# Side-chain changes in a minibinder for a DUF1330 protein

The target is a DUF1330 domain-containing protein from Alphaproteobacteria, possibly shown here as a single domain.

Target sequence: MTVYWILDNEITNEEDYNKYRKEAPYYVRRHGGEFCVRGGSIDLIHGEWQPKRVVILKFPSKKAYESFINDPDYKPWKQMREKASITNNVLLLEGTE

Starting binder, 66 residues: MKKSLEELKAIAAAMTDEEVEAELRKFMGDEFDFSYRFTRKEYGGDRAKTFARLRILLAGWAAFNQ

Folding the sequences together gives this model.
């Protein structure tokens, strides 16, 4: 079952975040994932949620996502992202396929 | 003063493969063995390509920990 990883964050250090940003696609693809949304414009159509920046990853299965997030090679880059930003929300959503 | 990621990559580029492995083991411990096997498999056993990727990884660990 496909899964979607949703990140709602705010970048606080552009230079450090860019180190992560350049490397993240390598690790996402290593585990069969892809970016669906990566900080594009946001139009609030209805509701109270006003995210500043949204990233959406898609993985072919929950196991693929787990292999990505637990990859020891991804760890320094994940930690750079977390240190260079404010993480407001992280969700893992079950897809339909 | 903290080094840029580009400076850290240049330092890793000047190291031998053996030095890269030793430094990565300091950061990763036994997880380095999984990292090496996975990376080597990605590049079909090509040692030069494997260690080129491992040098980038080392620069990442050094950047985060400085």
């Amino acid at each position: 079952m496909t899964v979607y990883w949703i990140l709602d964050n705010e970048i606080t250090n552009e230079e450090d975040y860019n180190k992560y940003r350049k490397e993240a696609p390598y690790y996402v693809r290593r585990h069969g994932g892809e970016f669906c949304v990566r900080g594009g414009s946001i139009d609030l159509i209805h509701g109270e949620w006003q995210p500043k920046r949204v990233v959406i990853l898609k993985f072919p299965s929950k196991k693929a996502y787990e292999s990505f997030i637990n990859d020891p090679d991804y760890k320094p880059w994940k930690q750079m992202r977390e240190k260079a930003s404010i993480t407001n929300n992280v969700l893992l959503l079950e897809g339909t396929e | 003063m903290k080094k840029s990621l580009e400076e850290l990559k240049a330092i890793a580029a000047a190291m031998t493969d053996e030095e890269v492995e030793a430094e990565l083991r300091k950061f990763m411990g036994d997880e380095f063995d999984f990292s090496y096997r996975f990376t080597r498999k990605e590049y079909g056993g090509d040692r030069a390509k494997t260690f080129a990727r491992l040098r980038i990884l080392l620069a990442g660990w050094a950047a985060f920990n400085q």

The site spans two largely helical stretches of the target. One presents Lys19, Glu23, Tyr26, Tyr27, Arg30 and His31; the other runs from Asp71, in a loop, to Lys83. The binder faces them mainly with helices 3 and 4.

All structures and binding effects here, however plausible, are computed rather than measured. Each variant is compared with the baseline, the best design up to that point. Mutated residues always belong to the binder.

## 1. Phe64→His

Phe64, in helix 4, rests against target Gln79 and Met80. The model says that histidine here greatly weakens the interface. No reliable bound arrangement emerges, so new contacts cannot be assigned. A smaller, more polar ring may cover these side chains poorly.

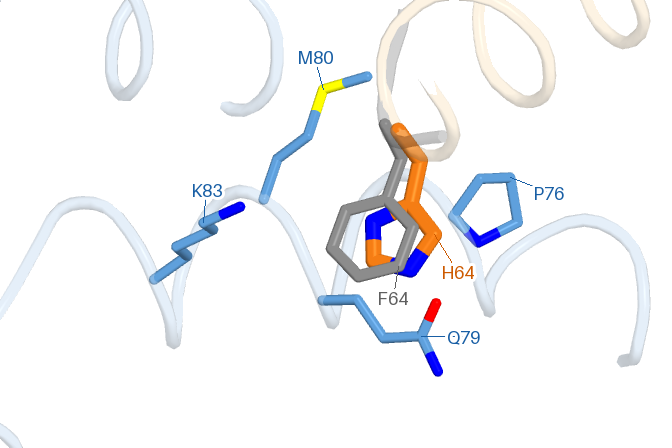
Phe64→His laid onto the baseline pose, with the old side chain gray, the new one orange, and target Pro76, Gln79, Met80 and Lys83 blue. Dashes in these pictures mark polar contacts in a single prediction; the text follows the consensus of the predictions, so the two can differ.

## 2. Phe64→Met

This mutation replaces the ring lying against target Gln79 and Met80 with a flexible, unbranched chain. With methionine in place, predicted engagement is far worse than the baseline's, and the binder's placement is uncertain. Methionine is nonpolar, so hydrophobicity alone seems insufficient; shape or rigidity may also matter.

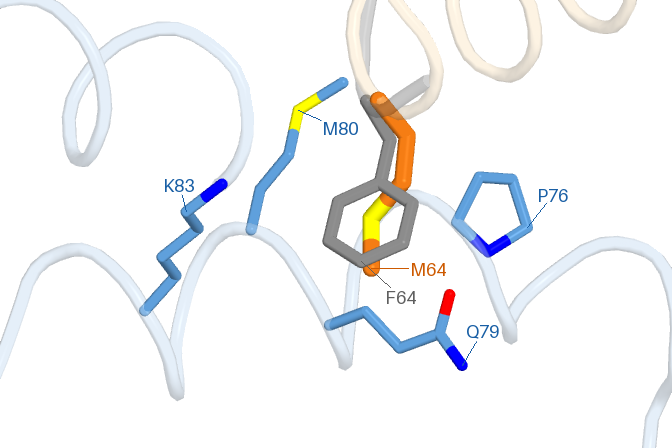
Phe64→Met laid onto the baseline pose, near target Pro76, Gln79, Met80 and Lys83.

## 3. Trp61→Phe

Trp61, in helix 4, contacts target Lys75 and Pro76. Phenylalanine appears to help predicted binding, and this variant becomes the baseline. Phe61 keeps Pro76 but gives up Lys75, while binder Phe64 now also reaches target Lys83. The smaller ring may let the helix settle more closely while still offering the proline an aromatic face.

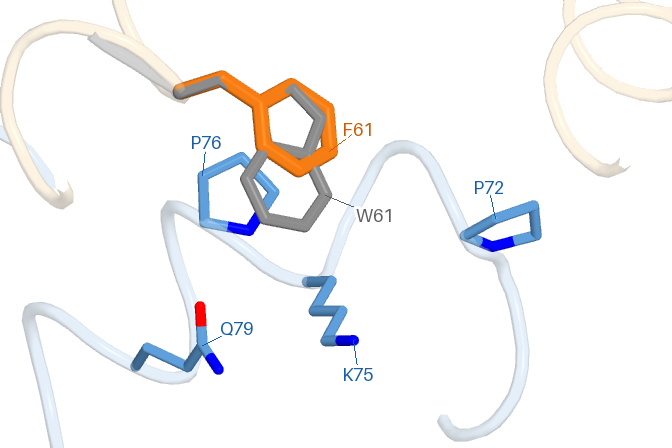
Trp61→Phe beside target Pro72, Lys75, Pro76 and Gln79.

## 4. Ser35→Asp

Ser35, in helix 3, forms a hydrogen bond with target Asp73. Once aspartate replaces it, binding is expected to fall sharply, and no dependable pose is found. A likely reason is that the serine hydroxyl can donate a hydrogen bond to the target carboxylate, whereas aspartate normally cannot and brings a repelling negative charge.

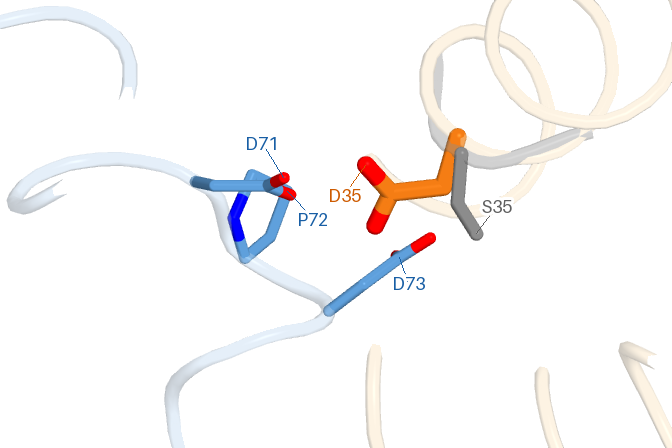
Ser35→Asp laid onto the baseline pose, near target Asp71, Pro72 and Asp73.

## 5. Phe64→Tyr

In the baseline, which now carries Phe61, Phe64 touches target Gln79, Met80 and Lys83. With tyrosine, predicted affinity goes down. Tyr64 retains only Gln79. Its hydroxyl makes the ring longer and more polar, which may keep it from seating against Met80 and Lys83.

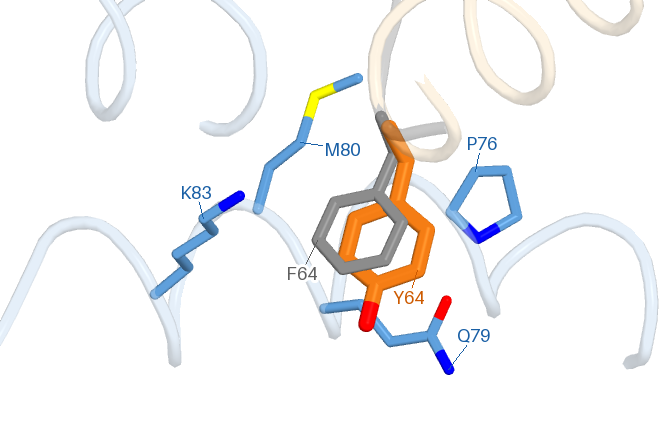
Phe64→Tyr beside target Pro76, Gln79, Met80 and Lys83.

## 6. Phe64→Asn

Here a short amide replaces the ring that covers target Gln79, Met80 and Lys83. According to the model, asparagine probably impairs recognition severely. The complex cannot be placed with confidence. A small polar group presumably offers too little nonpolar surface to the methionine and the carbon chains of its neighbors.

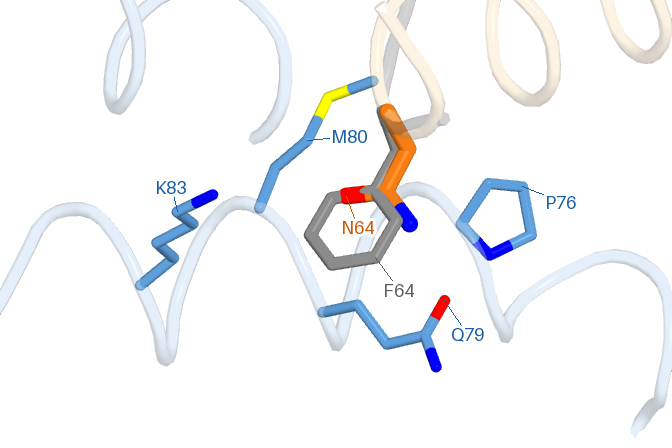
Phe64→Asn laid onto the baseline pose, near target Pro76, Gln79, Met80 and Lys83.

## 7. Phe64→Ile

The same ring, against target Gln79, Met80 and Lys83, is exchanged for a branched aliphatic side chain. The model says that isoleucine strengthens the interface, and the new baseline carries Trp61→Phe + Phe64→Ile. Ile64 keeps the ring's partners and adds target Pro76. Aromaticity therefore seems unnecessary. The patch appears to suit a nonpolar group of well-defined shape, which would explain why isoleucine and phenylalanine fare better than flexible methionine or the more polar residues.

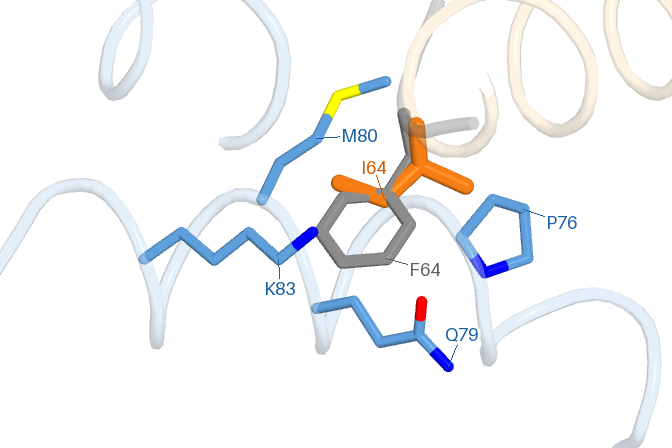
Phe64→Ile beside target Pro76, Gln79, Met80 and Lys83.

## 8. Phe34→Ile

Phe34, in helix 3, lies against target Pro72. With isoleucine in place, the target is predicted to be engaged about as well as before, and the baseline stands. Ile34 only grazes the proline. Binder Met28 and Glu31 also contact Pro72, which may make the ring dispensable.

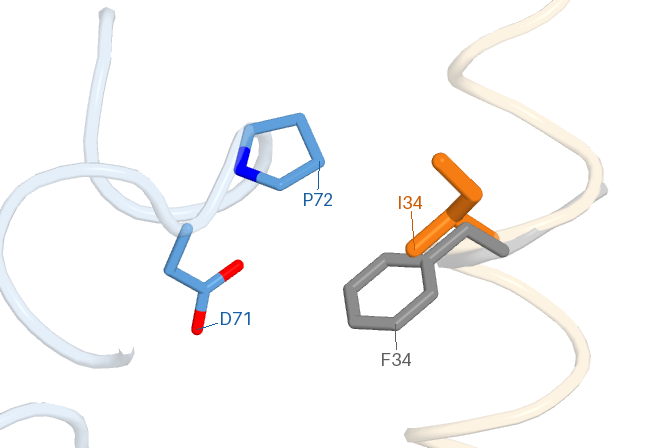
Phe34→Ile beside target Asp71 and Pro72.

## 9. Glu42→Gln

Glu42, in helix 3, hydrogen-bonds to target Tyr26 and lies along Arg30, forming a salt bridge with it. Glutamine looks roughly neutral for predicted binding and is not adopted. Gln42 keeps the Tyr26 bond and stays against Arg30, with a hydrogen bond replacing the salt bridge. Elsewhere, binder Ile64 loses target Lys83. Reach and hydrogen bonding may matter more than charge at position 42.

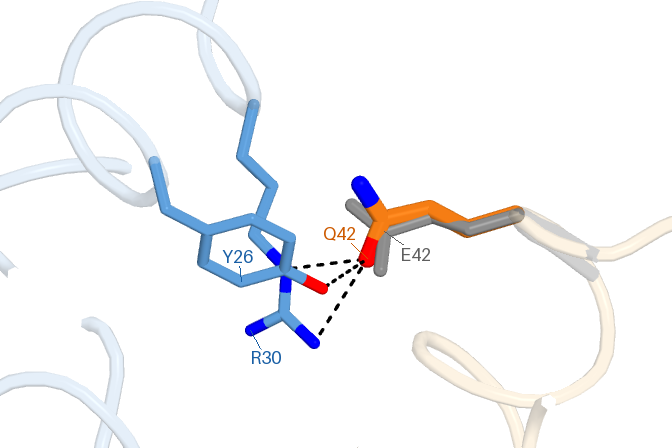
Glu42→Gln beside target Tyr26 and Arg30.

## 10. Phe38→Trp

Phe38, in helix 3, covers target Arg30 and His31. With tryptophan substituted, binding is expected to stay about level, so phenylalanine remains. Trp38 meets the same residues, suggesting that there is room for a larger ring but little extra surface for it to use.

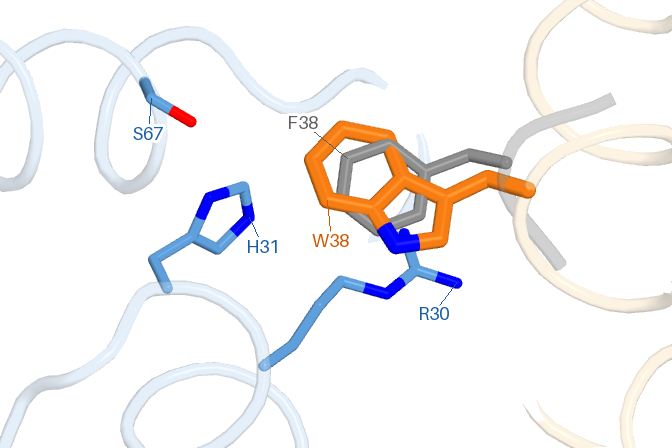
Phe38→Trp beside target Arg30, His31 and Ser67.

## 11. Leu57→Thr

Leu57, in helix 4, sits against target Asp73. With threonine, predicted affinity holds roughly steady, and the baseline is unchanged. Thr57 still touches Asp73, but other contacts shift. Binder Lys9 gains a salt bridge to target Glu23, binder Thr39 a hydrogen bond to Asp73, and binder Phe61 a contact with Lys75, while binder Ile56 loses target Trp77. These gains and losses may offset one another.

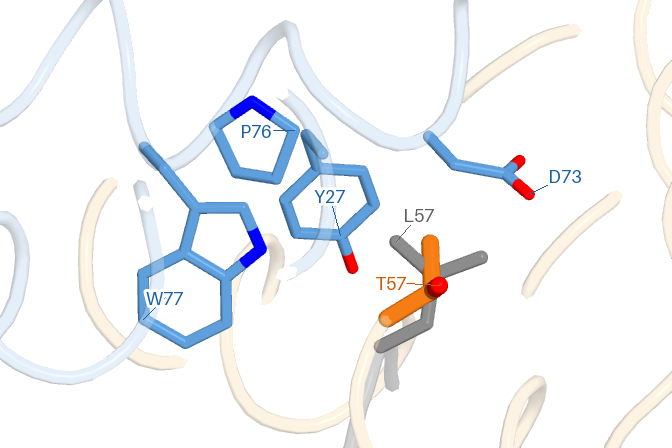
Leu57→Thr beside target Tyr27, Asp73, Pro76 and Trp77.

## 12. Leu5→Ile

Leu5, in helix 1, nestles against target Lys19 and Trp77. According to the model, isoleucine probably leaves recognition intact, and leucine is kept. Ile5 has the same partners, although binder Ile64 loses target Lys83. Either isomer seems able to supply a nonpolar surface for the tryptophan ring and the lysine's carbon chain.

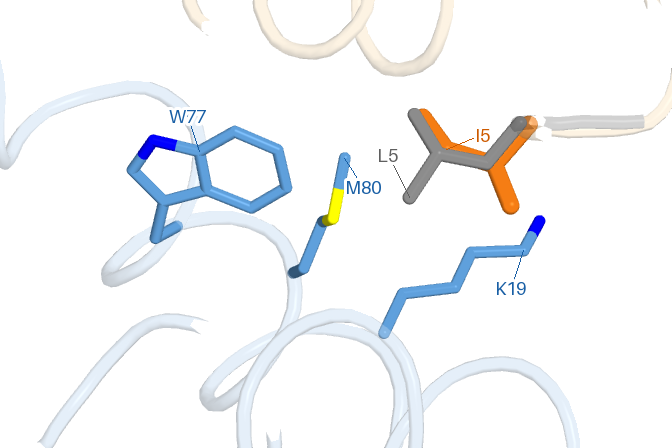
Leu5→Ile beside target Lys19, Trp77 and Met80.

## 13. Phe38→Gln

This mutation puts a polar amide in place of the ring over target Arg30 and His31. The model says that the interface stays about as strong, and the baseline is retained. Gln38 lies against Arg30 but no longer reaches His31. Neither the ring nor its His31 contact appears essential.

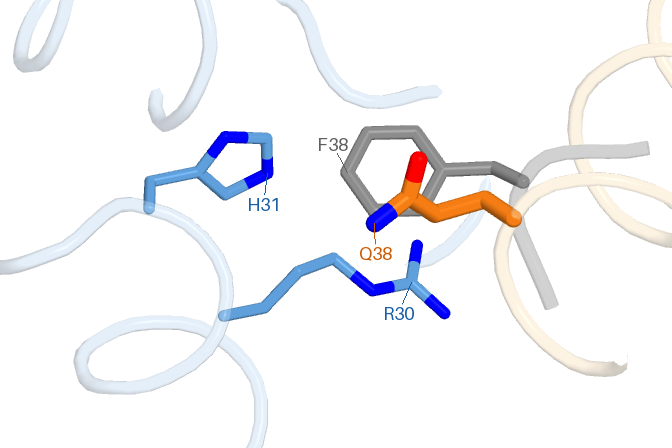
Phe38→Gln beside target Arg30 and His31.

## 14. Phe34→Met

The ring against target Pro72 is now replaced by a flexible chain. With methionine in place, predicted engagement is similar to the baseline's, and the mutation is not carried forward. Met34 makes no persistent contact with the target. Together with the isoleucine variant, this suggests that position 34 contributes little directly.

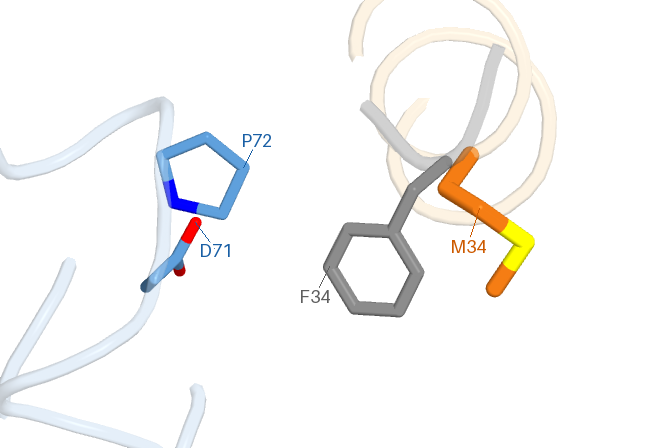
Phe34→Met beside target Asp71 and Pro72.

## 15. Glu31→Asp

In the baseline, Glu31 of helix 3 touches target Pro72 and forms a salt bridge with Lys75. Aspartate seems to make little difference to predicted binding, so glutamate stays. The shorter Asp31 keeps Pro72 but loses the salt bridge. That ion pair may be worth little, as is common when water competes for the charges.

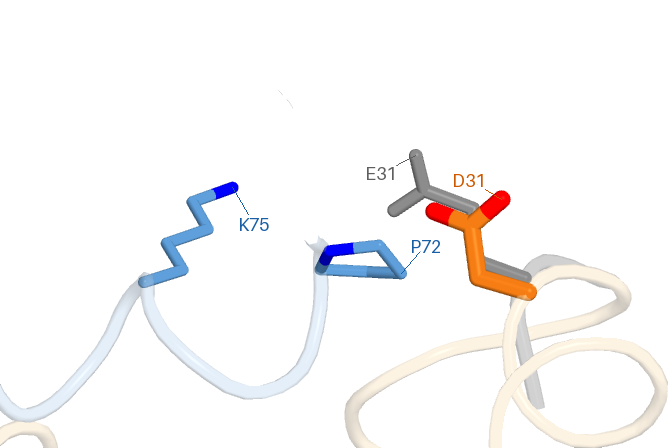
Glu31→Asp beside target Pro72 and Lys75.

## 16. Phe38→Tyr

This mutation adds a hydroxyl to the ring over target Arg30 and His31. Binding is expected to remain about level with the baseline, which again stands. Tyr38 preserves the packing and adds a hydrogen bond to the backbone of Arg30. The new bond may only repay the cost of taking the hydroxyl out of water.

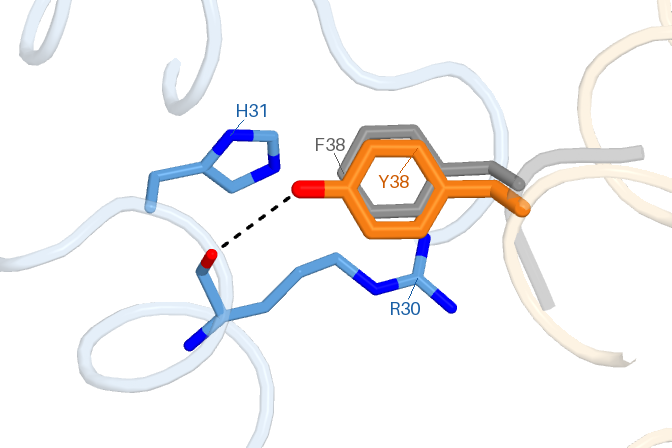
Phe38→Tyr beside target Arg30 and His31.

## The resulting design

The best design overall carries Trp61→Phe + Phe64→Ile. It is predicted to bind far better than the starting binder, and its interface is modelled with confidence.

Final sequence: MKKSLEELKAIAAAMTDEEVEAELRKFMGDEFDFSYRFTRKEYGGDRAKTFARLRILLAGFAAINQ

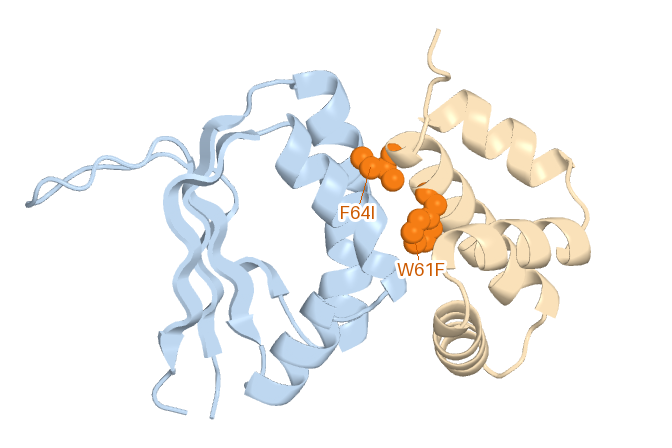
The final complex, with the target pale blue, the binder pale orange, and side chains that differ from the start as orange spheres.

## What this target wants from a binder

The predictions favor close nonpolar packing of binder helix 4 against the target surface formed by Pro76, Gln79, Met80 and Lys83. Binder position 64 does best with compact, branched isoleucine, and position 61 does better with phenylalanine than with tryptophan. At 64, the predictions argue against tyrosine and strongly against histidine, asparagine and methionine, although histidine and methionine were tried only alongside Trp61. At binder position 35, they favor keeping the small hydrogen-bond donor serine opposite target Asp73 and avoiding a negative charge.

The other tested binder positions appear more forgiving, at least one mutation at a time. Position 42 accepts glutamate or glutamine toward target Tyr26 and Arg30, and position 5 accepts leucine or isoleucine against Lys19 and Trp77. Position 38 takes aromatic rings or glutamine, while 31, 34 and 57 tolerate the smaller side chains tried. Binder Met28, Thr39, Arg53 and Ile56 also contact the target, with Arg53 pairing with Glu23, but their importance is untested. Overall, the predictions favor securing the fit at 61 and 64 and the polar match at 35 before seeking extra bulk or hydrogen bonds elsewhere.